The target is a nucleotidyltransferase family protein from an unclassified Endozoicomonas, possibly a single domain of it. The site is a largely helical surface that joins a stretch near the N terminus to a leucine-bearing patch further along the chain.

Target sequence: MPKLTMNELREYRVSIIRIVESYHCSNPGVFGSLARNGYIDEGNDIDILVESTDQTTLFDIGNIECDLKDLLNIPVDVVARESIYEPYRKQIEQDIRVL

The binder is an antibody Fv with heavy (HC) and light (LC) chains, each numbered sequentially. Starting design: VH: DVQLQESGPSLVKPSQTLSLTCSVTGDSITNSFWSWIRKFPGNRLEYMGFVFYSGSAEYNPSLKSRISITRDTSKNQYYLDLNSVTTEDTATYYCANGSRDYWGQGTLVTVSA VL: DIVLTQSPATLSVTPGNSVSLSCRASQSIEELLHWYQQKSHESPRLLIKYDNERESGIPSRFSGSGSGTDFTLSINSVETEDFGMYFCQQSDDIPYTFGGGTKLEIK

This is the structural model for those sequences.
């Protein structure tokens, strides 16, 4: 059994958006294996892209990661769009599924 | 093999708090979110709310001032408290898992003086 | 709140014939629409999740289609065990809401 599917994650949408917006970010989107395959297995992380502002700090990103892990009981990696590691930008932008 | 079982009183007086327990076997409540849903006389279903692993909950706004959904991961149980009940809260109460493929059998709660 | 309007309210069918049940949402809910069967004195039974994903153990005569605002549950060759209430439910926004139901009865 998969640990989580994309459709299951969408049922957390309201709570995910609320968390993201409470830390000066917006427009969470899913990328990585969950977005490409529609599921993740045990041991995989959930990859979330957020839009940030000039007021967003690294503490905000860390707090989003912690609060999403607490919500989902699955590790979450959060990346701000301007912080995407450039070799991966094209793939991430092709894979993204906006919540 | 997931099973859910509601327990609690079948009769509650107006103005009191309705308290129900859902006991879950065959799965850990840490793997999903967990819901309370009720069915009124006349076949109307209402989604009351749900609780996540973290203990955070989302509530139907029509109930927000009166409802609390909590969980105890060590007992593998989650709970409904509905305050200040009236006869309009008479319904069959169901617990269900997040994907709603498993439901308890339902428990009829009558609110009557 | 997102309103789900189910039609018809009652549908009479002879076993062996096929039927379609409609659920219309007051705004787009993408594919976040689920279908349940409920017989008298039983708990709801999930049939179709996320518009068209048949739940494990549900006979293939049940199928879901549609998207956005207009959704259909189809039952090919209705069997006597299929009679009862059918509800749609959306999980796109809080509160999650149910439709008013369609009663499927023997003609």
């Amino acid at each position: 059994m998969p640990k989580l599917t994309m459709n299951e994650l969408r049922e957390y949408r309201v709570s995910i958006i609320r968390i993201v917006e409470s830390y000066h970010c917006s427009n969470p989107g899913v990328f990585g294996s969950l977005a490409r395959n529609g599921y993740i297995d045990e041991g995989n992380d959930i990859d979330i892209l957020v839009e940030s502002t000039d007021q967003t700090t690294l503490f905000d990103i860390g707090n989003i990661e912690c609060d999403l892990k607490d919500l989902l009981n699955i590790p979450v990696d959060v990346v701000a769009r301007e912080s995407i590691y450039e070799p991966y930008r094209k793939q991430i932008e092709q894979d993204i599924r906006v919540l | 093999d997931v099973q859910l079982q509601e327990s609690g009183p079948s009769l509650v007086k107006p103005s009191q708090t309705l308290s129900l327990t859902c006991s879950v076997t065959g799965d850990s409540i840490t793997n999903s979110f967990w819901s309370w849903i009720r069915k009124f006389p006349g076949n109307r279903l209402e989604y009351m709310g749900f609780v996540f692993y973290s203990g955070s909950a989302e509530y139907n706004p029509s109930l927000k001032s009166r409802i609390s959904i909590t969980r105890d991961t060590s007992k593998n149980q989650y709970y409904l408290d509905l305050n200040s009940v009236t006869t309009e809260d008479t319904a069959t109460y169901y617990c269900a898992n997040g994907s709603r493929d498993y439901w308890g059998q339902g428990t009829l709660v009558t609110v009557s003086a | 709140d997102i309103v789900l309007t189910q039609s018809p309210a009652t549908l009479s069918v002879t076993p062996g014939n096929s039927v379609s049940l409609s659920c219309r949402a007051s705004q787009s809910i993408e594919e976040l629409l689920h279908w349940y069967q409920q017989k008298s004195h039983e708990s709801p039974r999930l049939l179709i999740k996320y518009d068209n994903e048949r739940e494990s153990g549900i006979p293939s005569r049940f199928s879901g289609s549609g998207s956005g605002t207009d959704f259909t549950l189809s039952i090919n060759s209705v069997e006597t065990e299929d009679f009862g209430m059918y509800f749609c439910q959306q999980s796109d926004d809080i509160p999650y809401t149910f439709g008013g139901g369609t009663k499927l009865e023997i003609k």

Target residues appear here without a chain label. N7 through R18 form one side of the site, and D70 through N73 the other. At the start, HC F33 and F52 flank Y12, HC Y53 and S54 lie against D70, and HC R100 and LC Y50, S91 and Y96 surround E11. Salt bridges join LC E30 to R10 and HC E58 to R18.

All structures and outcomes are model predictions, with nothing measured at the bench. Each trial is built on the incumbent, the best design so far, and compared with it.

Trial 1 changes HC S to N at position 54, in CDR-H2, and ranks worse. The serine rests against D70 and shares a backbone-to-backbone hydrogen bond with it. Asparagine keeps the contact but loses the bond, which may be the cost in this version of the loop.

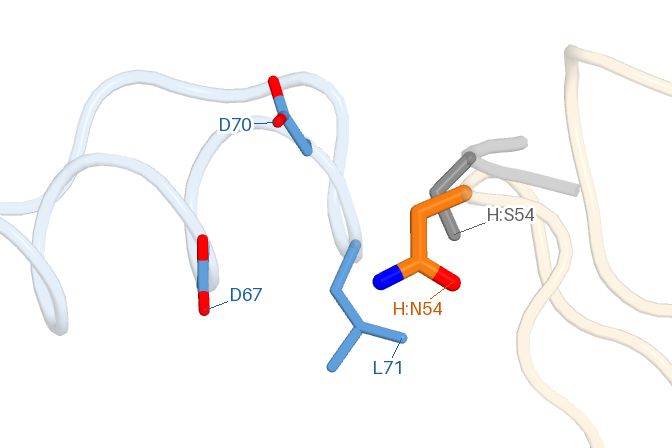
HC S to N at position 54 beside target D67, D70 and L71, with the old side chain gray, the new one orange and target residues blue. Here and below, any dashes link polar atoms that lie close in one sampled model; the text counts only contacts that most of the models share.

Trial 2, HC Y to P at position 53, outperforms the starting design in silico. Tyrosine lies against D70 and N73, whereas proline meets L71 and N73. Its compact, nonpolar ring plausibly suits the leucine surface, and its restricted backbone may steady CDR-H2. The proline is carried forward.

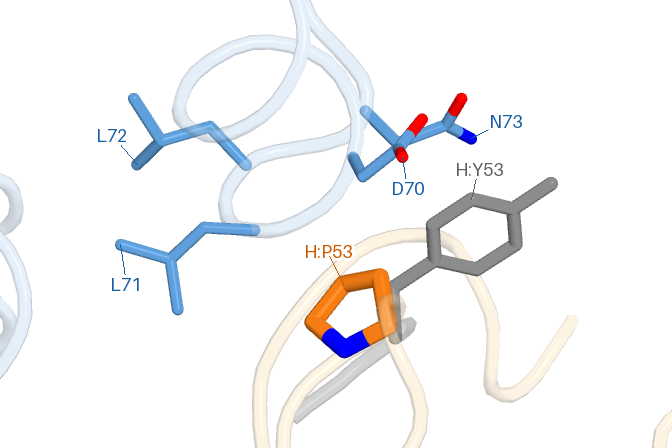
HC Y to P at position 53, with target D70, L71, L72 and N73.

Trial 3 mutates LC E to T at position 31, in CDR-L1, and the ranking is essentially unchanged. The glutamate only grazes N7 and R10, and threonine only grazes N7, so little seems to be at stake in this pose. The incumbent stays.

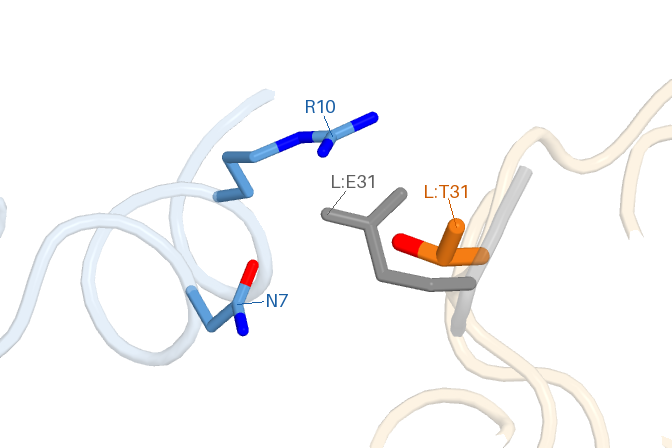
LC E to T at position 31, with target N7 and R10.

In trial 4, LC I to Y at position 94, predicted affinity is higher. Isoleucine in this CDR-L3 position offers only nonpolar contact with V14. Tyrosine keeps that and adds hydrogen bonds to S15 and the backbone of E11. HC F52 and E58 give up their contacts with S15, while HC P53 reaches L72. A ring with a polar tip seems well matched to a valine bordered by polar groups, and this design becomes the incumbent.

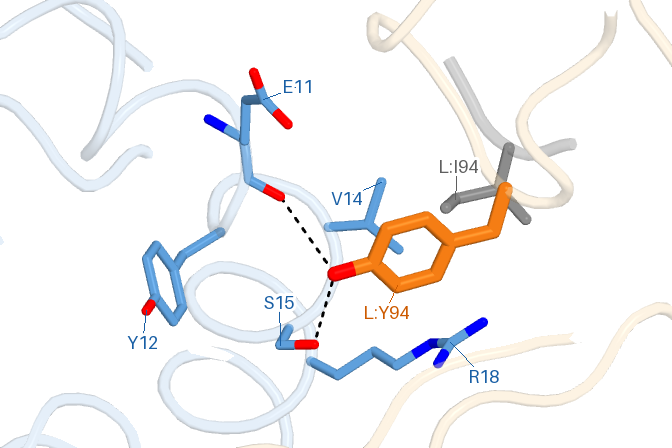
LC I to Y at position 94, with target E11, Y12, V14, S15 and R18.

Trial 5 combines HC N to D at position 31, HC S to D at position 54 and LC Y to M at position 94, and ranks far worse. HC D31 gains a hydrogen bond to N73, but HC D54 loses the backbone bond to D70 and brings a negative charge beside it. LC M94 makes no lasting target contact. A salt bridge from LC E31 to R10, present in the incumbent, also goes. Losing the tyrosine is a plausible cause, though the mutations cannot be separated.

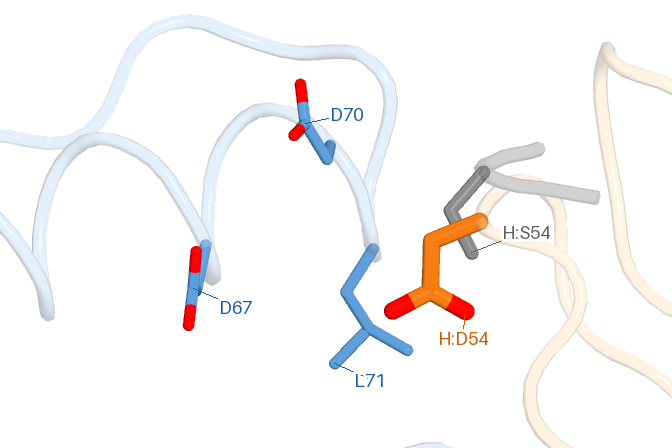
HC S to D at position 54, with target D67, D70 and L71.

Trial 6, HC F to D at position 52, underperforms in silico. Phenylalanine lies against Y12 and L71. Aspartate keeps L71, hydrogen bonds to S15 and pairs with R18, but it leaves Y12 and the binder shifts, parting HC T30 from N73 and HC F33 from E11. The new polar contacts apparently do not make up for the ring.

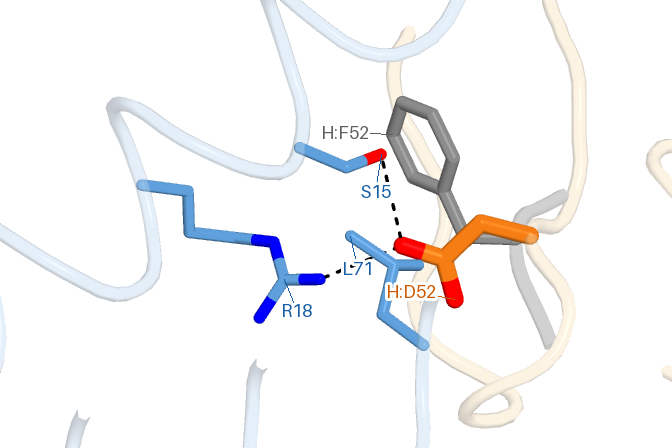
HC F to D at position 52, with target S15, R18 and L71 and the old binder overlaid on the new pose.

Predicted affinity is lower in trial 7, HC F to L at position 33, in CDR-H1. Leucine still touches E11 and Y12, but the incumbent's backbone hydrogen bond from this position to Y12 disappears, and HC P53 moves from L71 and N73 toward Y12. The broader aromatic side chain may hold the neighboring loops in better register.

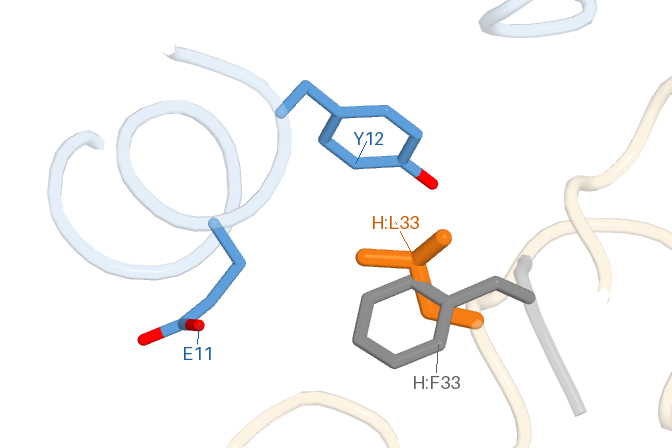
HC F to L at position 33, with target E11 and Y12.

Trial 8 makes HC S to R at position 32, HC F to H at position 52 and LC Y to F at position 50, and comes out about level. Where serine hardly reaches Y12, HC R32 contacts L4, bonds to the K3 backbone and forms a salt bridge with E8. HC H52 preserves the contacts with Y12 and L71 and bonds to S15. LC F50 stays against N7 and E11 but has no hydroxyl to bond with E11. Gains and losses may cancel, and none of these mutations is kept.

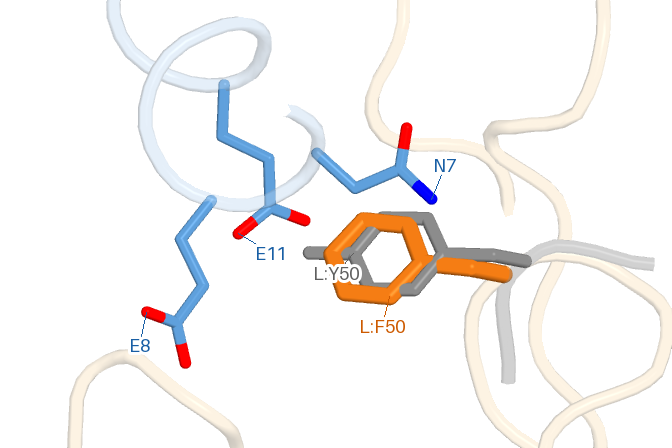
LC Y to F at position 50, with target N7, E8 and E11.

Trial 9 changes LC Y to D at position 50, in CDR-L2, and predicted affinity is far lower. Tyrosine covers N7 and E11 and hydrogen bonds to the latter, while aspartate merely brushes R10. The bonds from LC E53 to N7 and LC S91 to E11 go too. A short acid probably both leaves a gap and sits poorly near the negative E11.

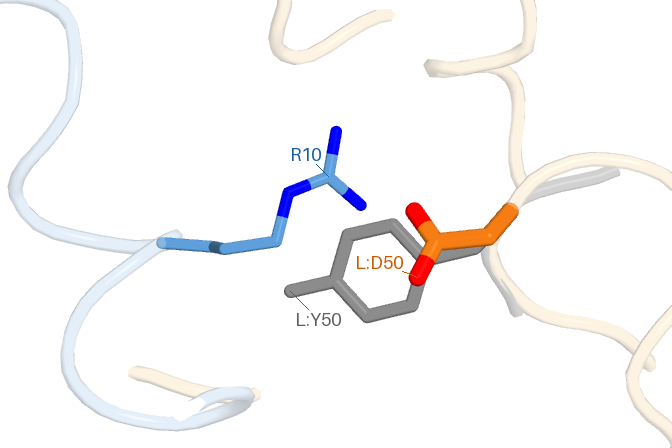
LC Y to D at position 50, with target R10 and the old binder overlaid on the new pose.

Trial 10 brings together HC P to A at position 53, LC L to N at position 32 and LC Y to F at position 50. It ranks far worse. Alanine retains only a faint touch on L71 where proline spans L71 to N73, and HC S54 comes away from D70. LC N32 gives up the leucine's contact with R10. LC F50 stays on N7 and E11, again without the hydrogen bond. Since trial 8 tolerates that phenylalanine, the other mutations are likelier culprits, though neither is isolated.

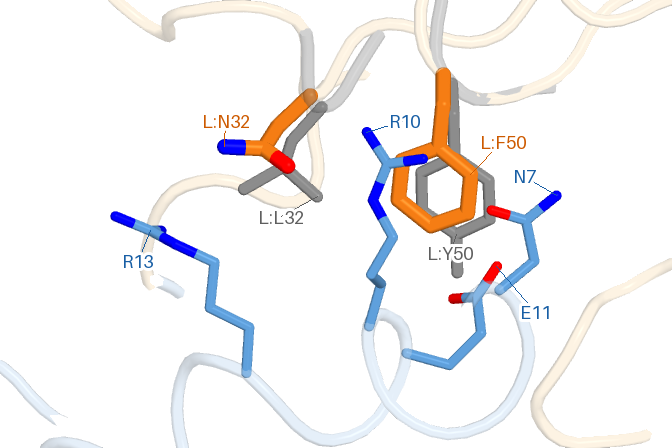
LC Y to F at position 50 and L to N at position 32, with target N7, R10, E11 and R13 and the old binder overlaid on the new pose.

With LC E to P at position 53, trial 11 underperforms by a wide margin in silico. The glutamate hydrogen bonds to N7, and proline has no stable contact with the target. LC S91 also loses its bond to E11. Effects this far from the mutation suggest that proline disturbs CDR-L2 and the seating of the binder.

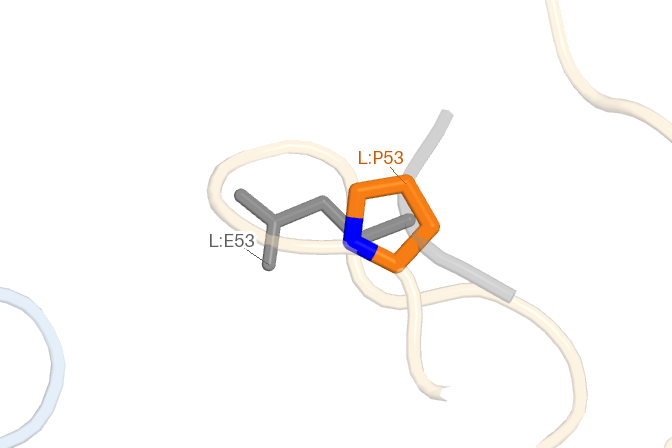
LC E to P at position 53, with the old binder overlaid on the new pose and no target residue near enough to draw.

Trial 12 mutates HC F to Y at position 52, LC Y to K at position 50 and LC S to Y at position 91, and ranks worse. The pose moves, and HC Y52 bonds to S15 and keeps L71 but leaves Y12. LC K50 replaces the contacts with N7 and E11 with a positive charge close to R10. LC Y91 touches E11 without the serine's hydrogen bond. Weaker engagement of E11 and charge repulsion could both contribute.

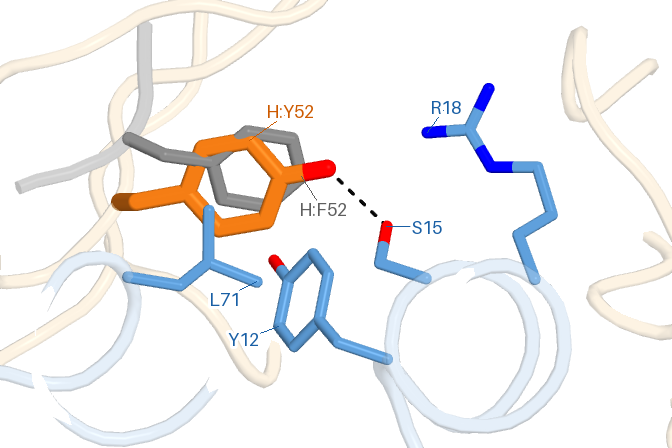
HC F to Y at position 52, with target Y12, S15, R18 and L71.

Trial 13, HC P to D at position 53, has a far lower predicted affinity. The complex can no longer be placed reliably, so there are no new contacts to interpret. Chemically, aspartate removes the proline's backbone restraint and presents a charge to L71 and L72, near the acidic D70.

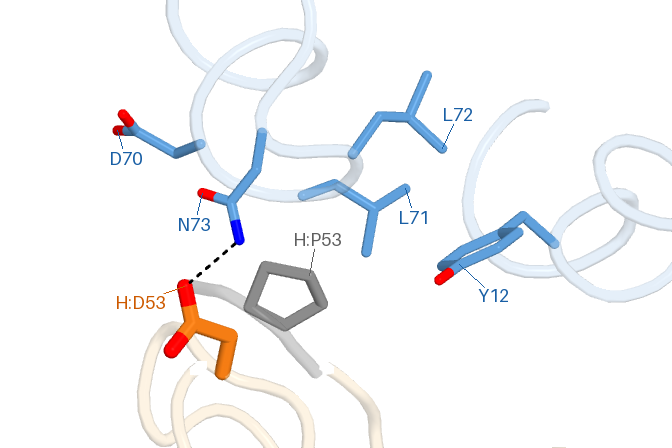
HC P to D at position 53, with target Y12, D70, L71, L72 and N73.

Trial 14 changes HC F to L at position 52 and ranks far worse. Leucine touches S15 in place of Y12 and L71, the binder shifts, and HC P53 loses L72. Hydrophobicity alone seems insufficient here. Of the replacements tried, only histidine keeps both Y12 and L71, and only its design holds level, albeit with other mutations present.

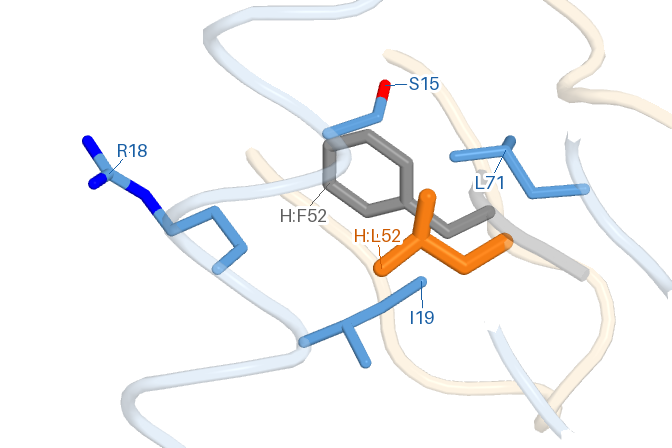
HC F to L at position 52, with target S15, R18, I19 and L71 and the old binder overlaid on the new pose.

Trial 15 combines HC S to Y at position 32, HC S to N at position 54 and LC E to D at position 30, with no clear change in rank. HC Y32 reaches L4, E8 and Y12 and bonds to the E8 backbone. LC D30 preserves the salt bridge to R10. Unlike in trial 1, HC N54 keeps the backbone bond to D70, so that bond does not strictly require serine. The added contacts bring no net gain, and the incumbent stays.

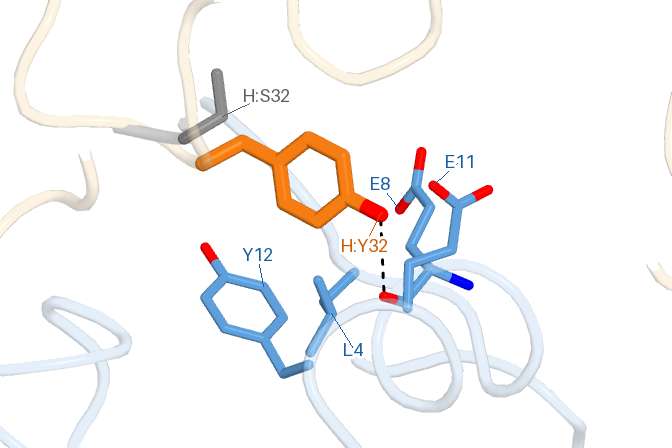
HC S to Y at position 32, with target L4, E8, E11 and Y12.

Trial 16 makes HC P to S at position 53, LC E to I at position 53 and LC S to N at position 91, and heavily underperforms in silico. The mutations replace residues that engage L71 to N73, N7 and E11 respectively, and no trustworthy binding geometry emerges. Blame cannot be apportioned, though the result matches the other designs that give up the HC proline.

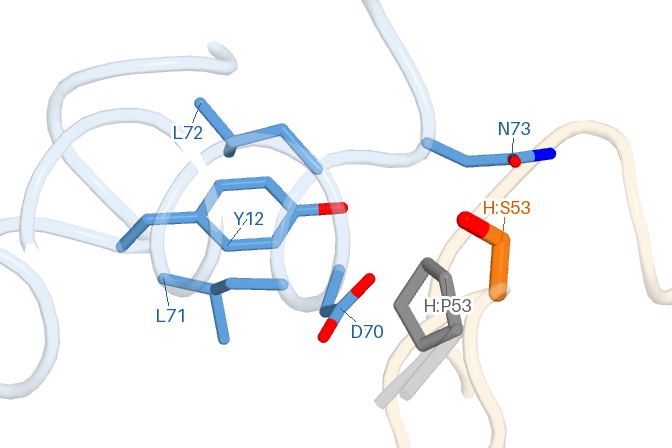
HC P to S at position 53, with target Y12, D70, L71, L72 and N73.

In trial 17, LC S to T at position 91, predicted affinity is about the same. Threonine keeps both the contact and the hydrogen bond with E11, while several HC contacts rearrange. Either small hydroxyl side chain seems to serve, and the serine is retained.

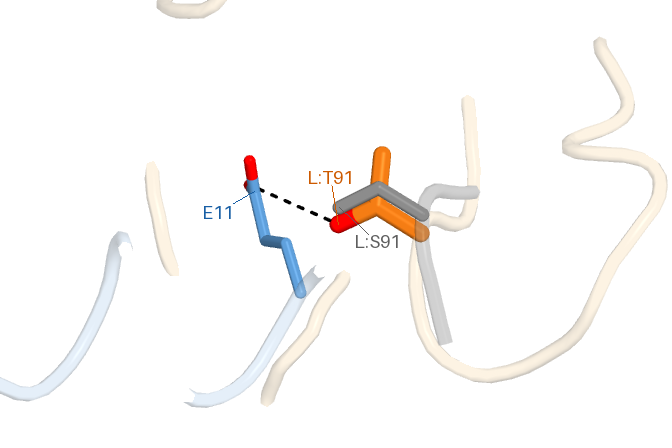
LC S to T at position 91, with target E11.

Trial 18 changes LC E to D at position 31, LC D to Y at position 92 and LC Y to R at position 96, and ranks better. LC D31 maintains the salt bridge to R10. LC Y92 trades the aspartate's salt bridge with R13 for close contact and a backbone hydrogen bond with that residue. LC R96 keeps the bond to the E11 backbone but loses the one to its side chain. A ring against R13 and positive charge near E11 may each help, but neither is tested alone. All three mutations are kept. The backbone bond from HC F33 to Y12 is lost here, as in both level and poorer designs, so it says little about rank.

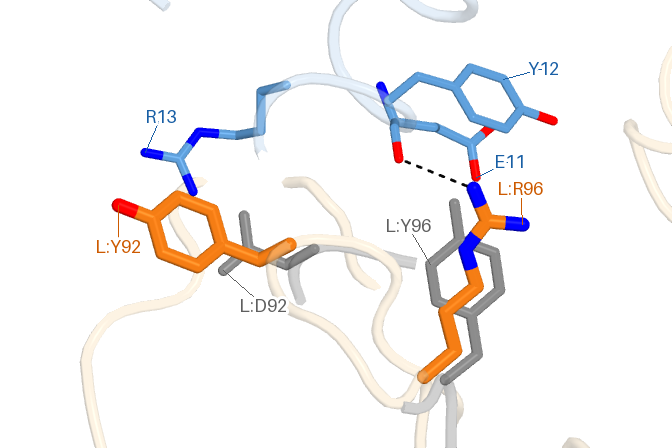
LC D to Y at position 92 and Y to R at position 96, with target E11, Y12 and R13.

This design is the best overall and ranks far better than the start, with a confidently predicted interface. It carries HC P53 and LC D31, Y92, Y94 and R96.

Final design: VH: DVQLQESGPSLVKPSQTLSLTCSVTGDSITNSFWSWIRKFPGNRLEYMGFVFPSGSAEYNPSLKSRISITRDTSKNQYYLDLNSVTTEDTATYYCANGSRDYWGQGTLVTVSA VL: DIVLTQSPATLSVTPGNSVSLSCRASQSIEDLLHWYQQKSHESPRLLIKYDNERESGIPSRFSGSGSGTDFTLSINSVETEDFGMYFCQQSYDYPRTFGGGTKLEIK

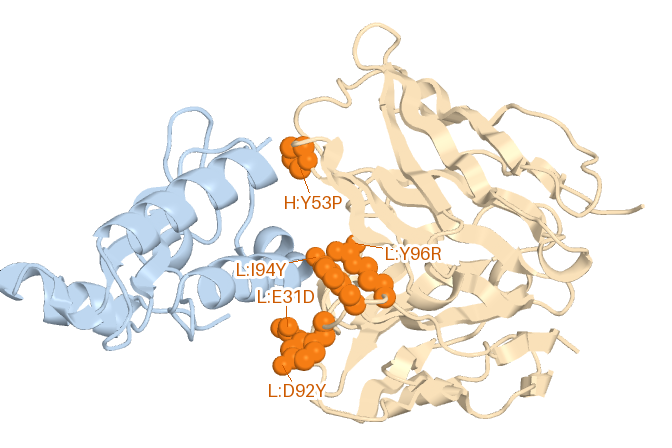
The whole final complex, with the target pale blue, the binder pale orange and side chains that differ from the start as orange spheres.

On the patch formed by Y12, L71 and L72, the predictions favor rings: phenylalanine at HC 33 and 52, and proline at HC 53. Beside them, serine at HC 54 makes a backbone hydrogen bond, to L71 in the final model. Along the N-terminal helix they favor tyrosine at LC 50 over N7 and E11, tyrosine at LC 94 against V14 and S15, and a small hydroxyl at LC 91 for E11. HC R100 supplies a counter-charge to E11, acids at LC 30 and 31 and HC 58 meet R10 and R18, LC L32 rests on R10, and LC E53 bonds to N7. LC Y92 and R96 are supported only as part of a group.

The predictions disfavor leucine at HC 33 or 52, aspartate at HC 52 or 53, a charged residue at LC 50 and proline at LC 53. Extra contacts from HC 32 show no net benefit in the combinations tried. Above all, the modelled results favor keeping the rings in place, and adding polar contacts only where that close fit survives.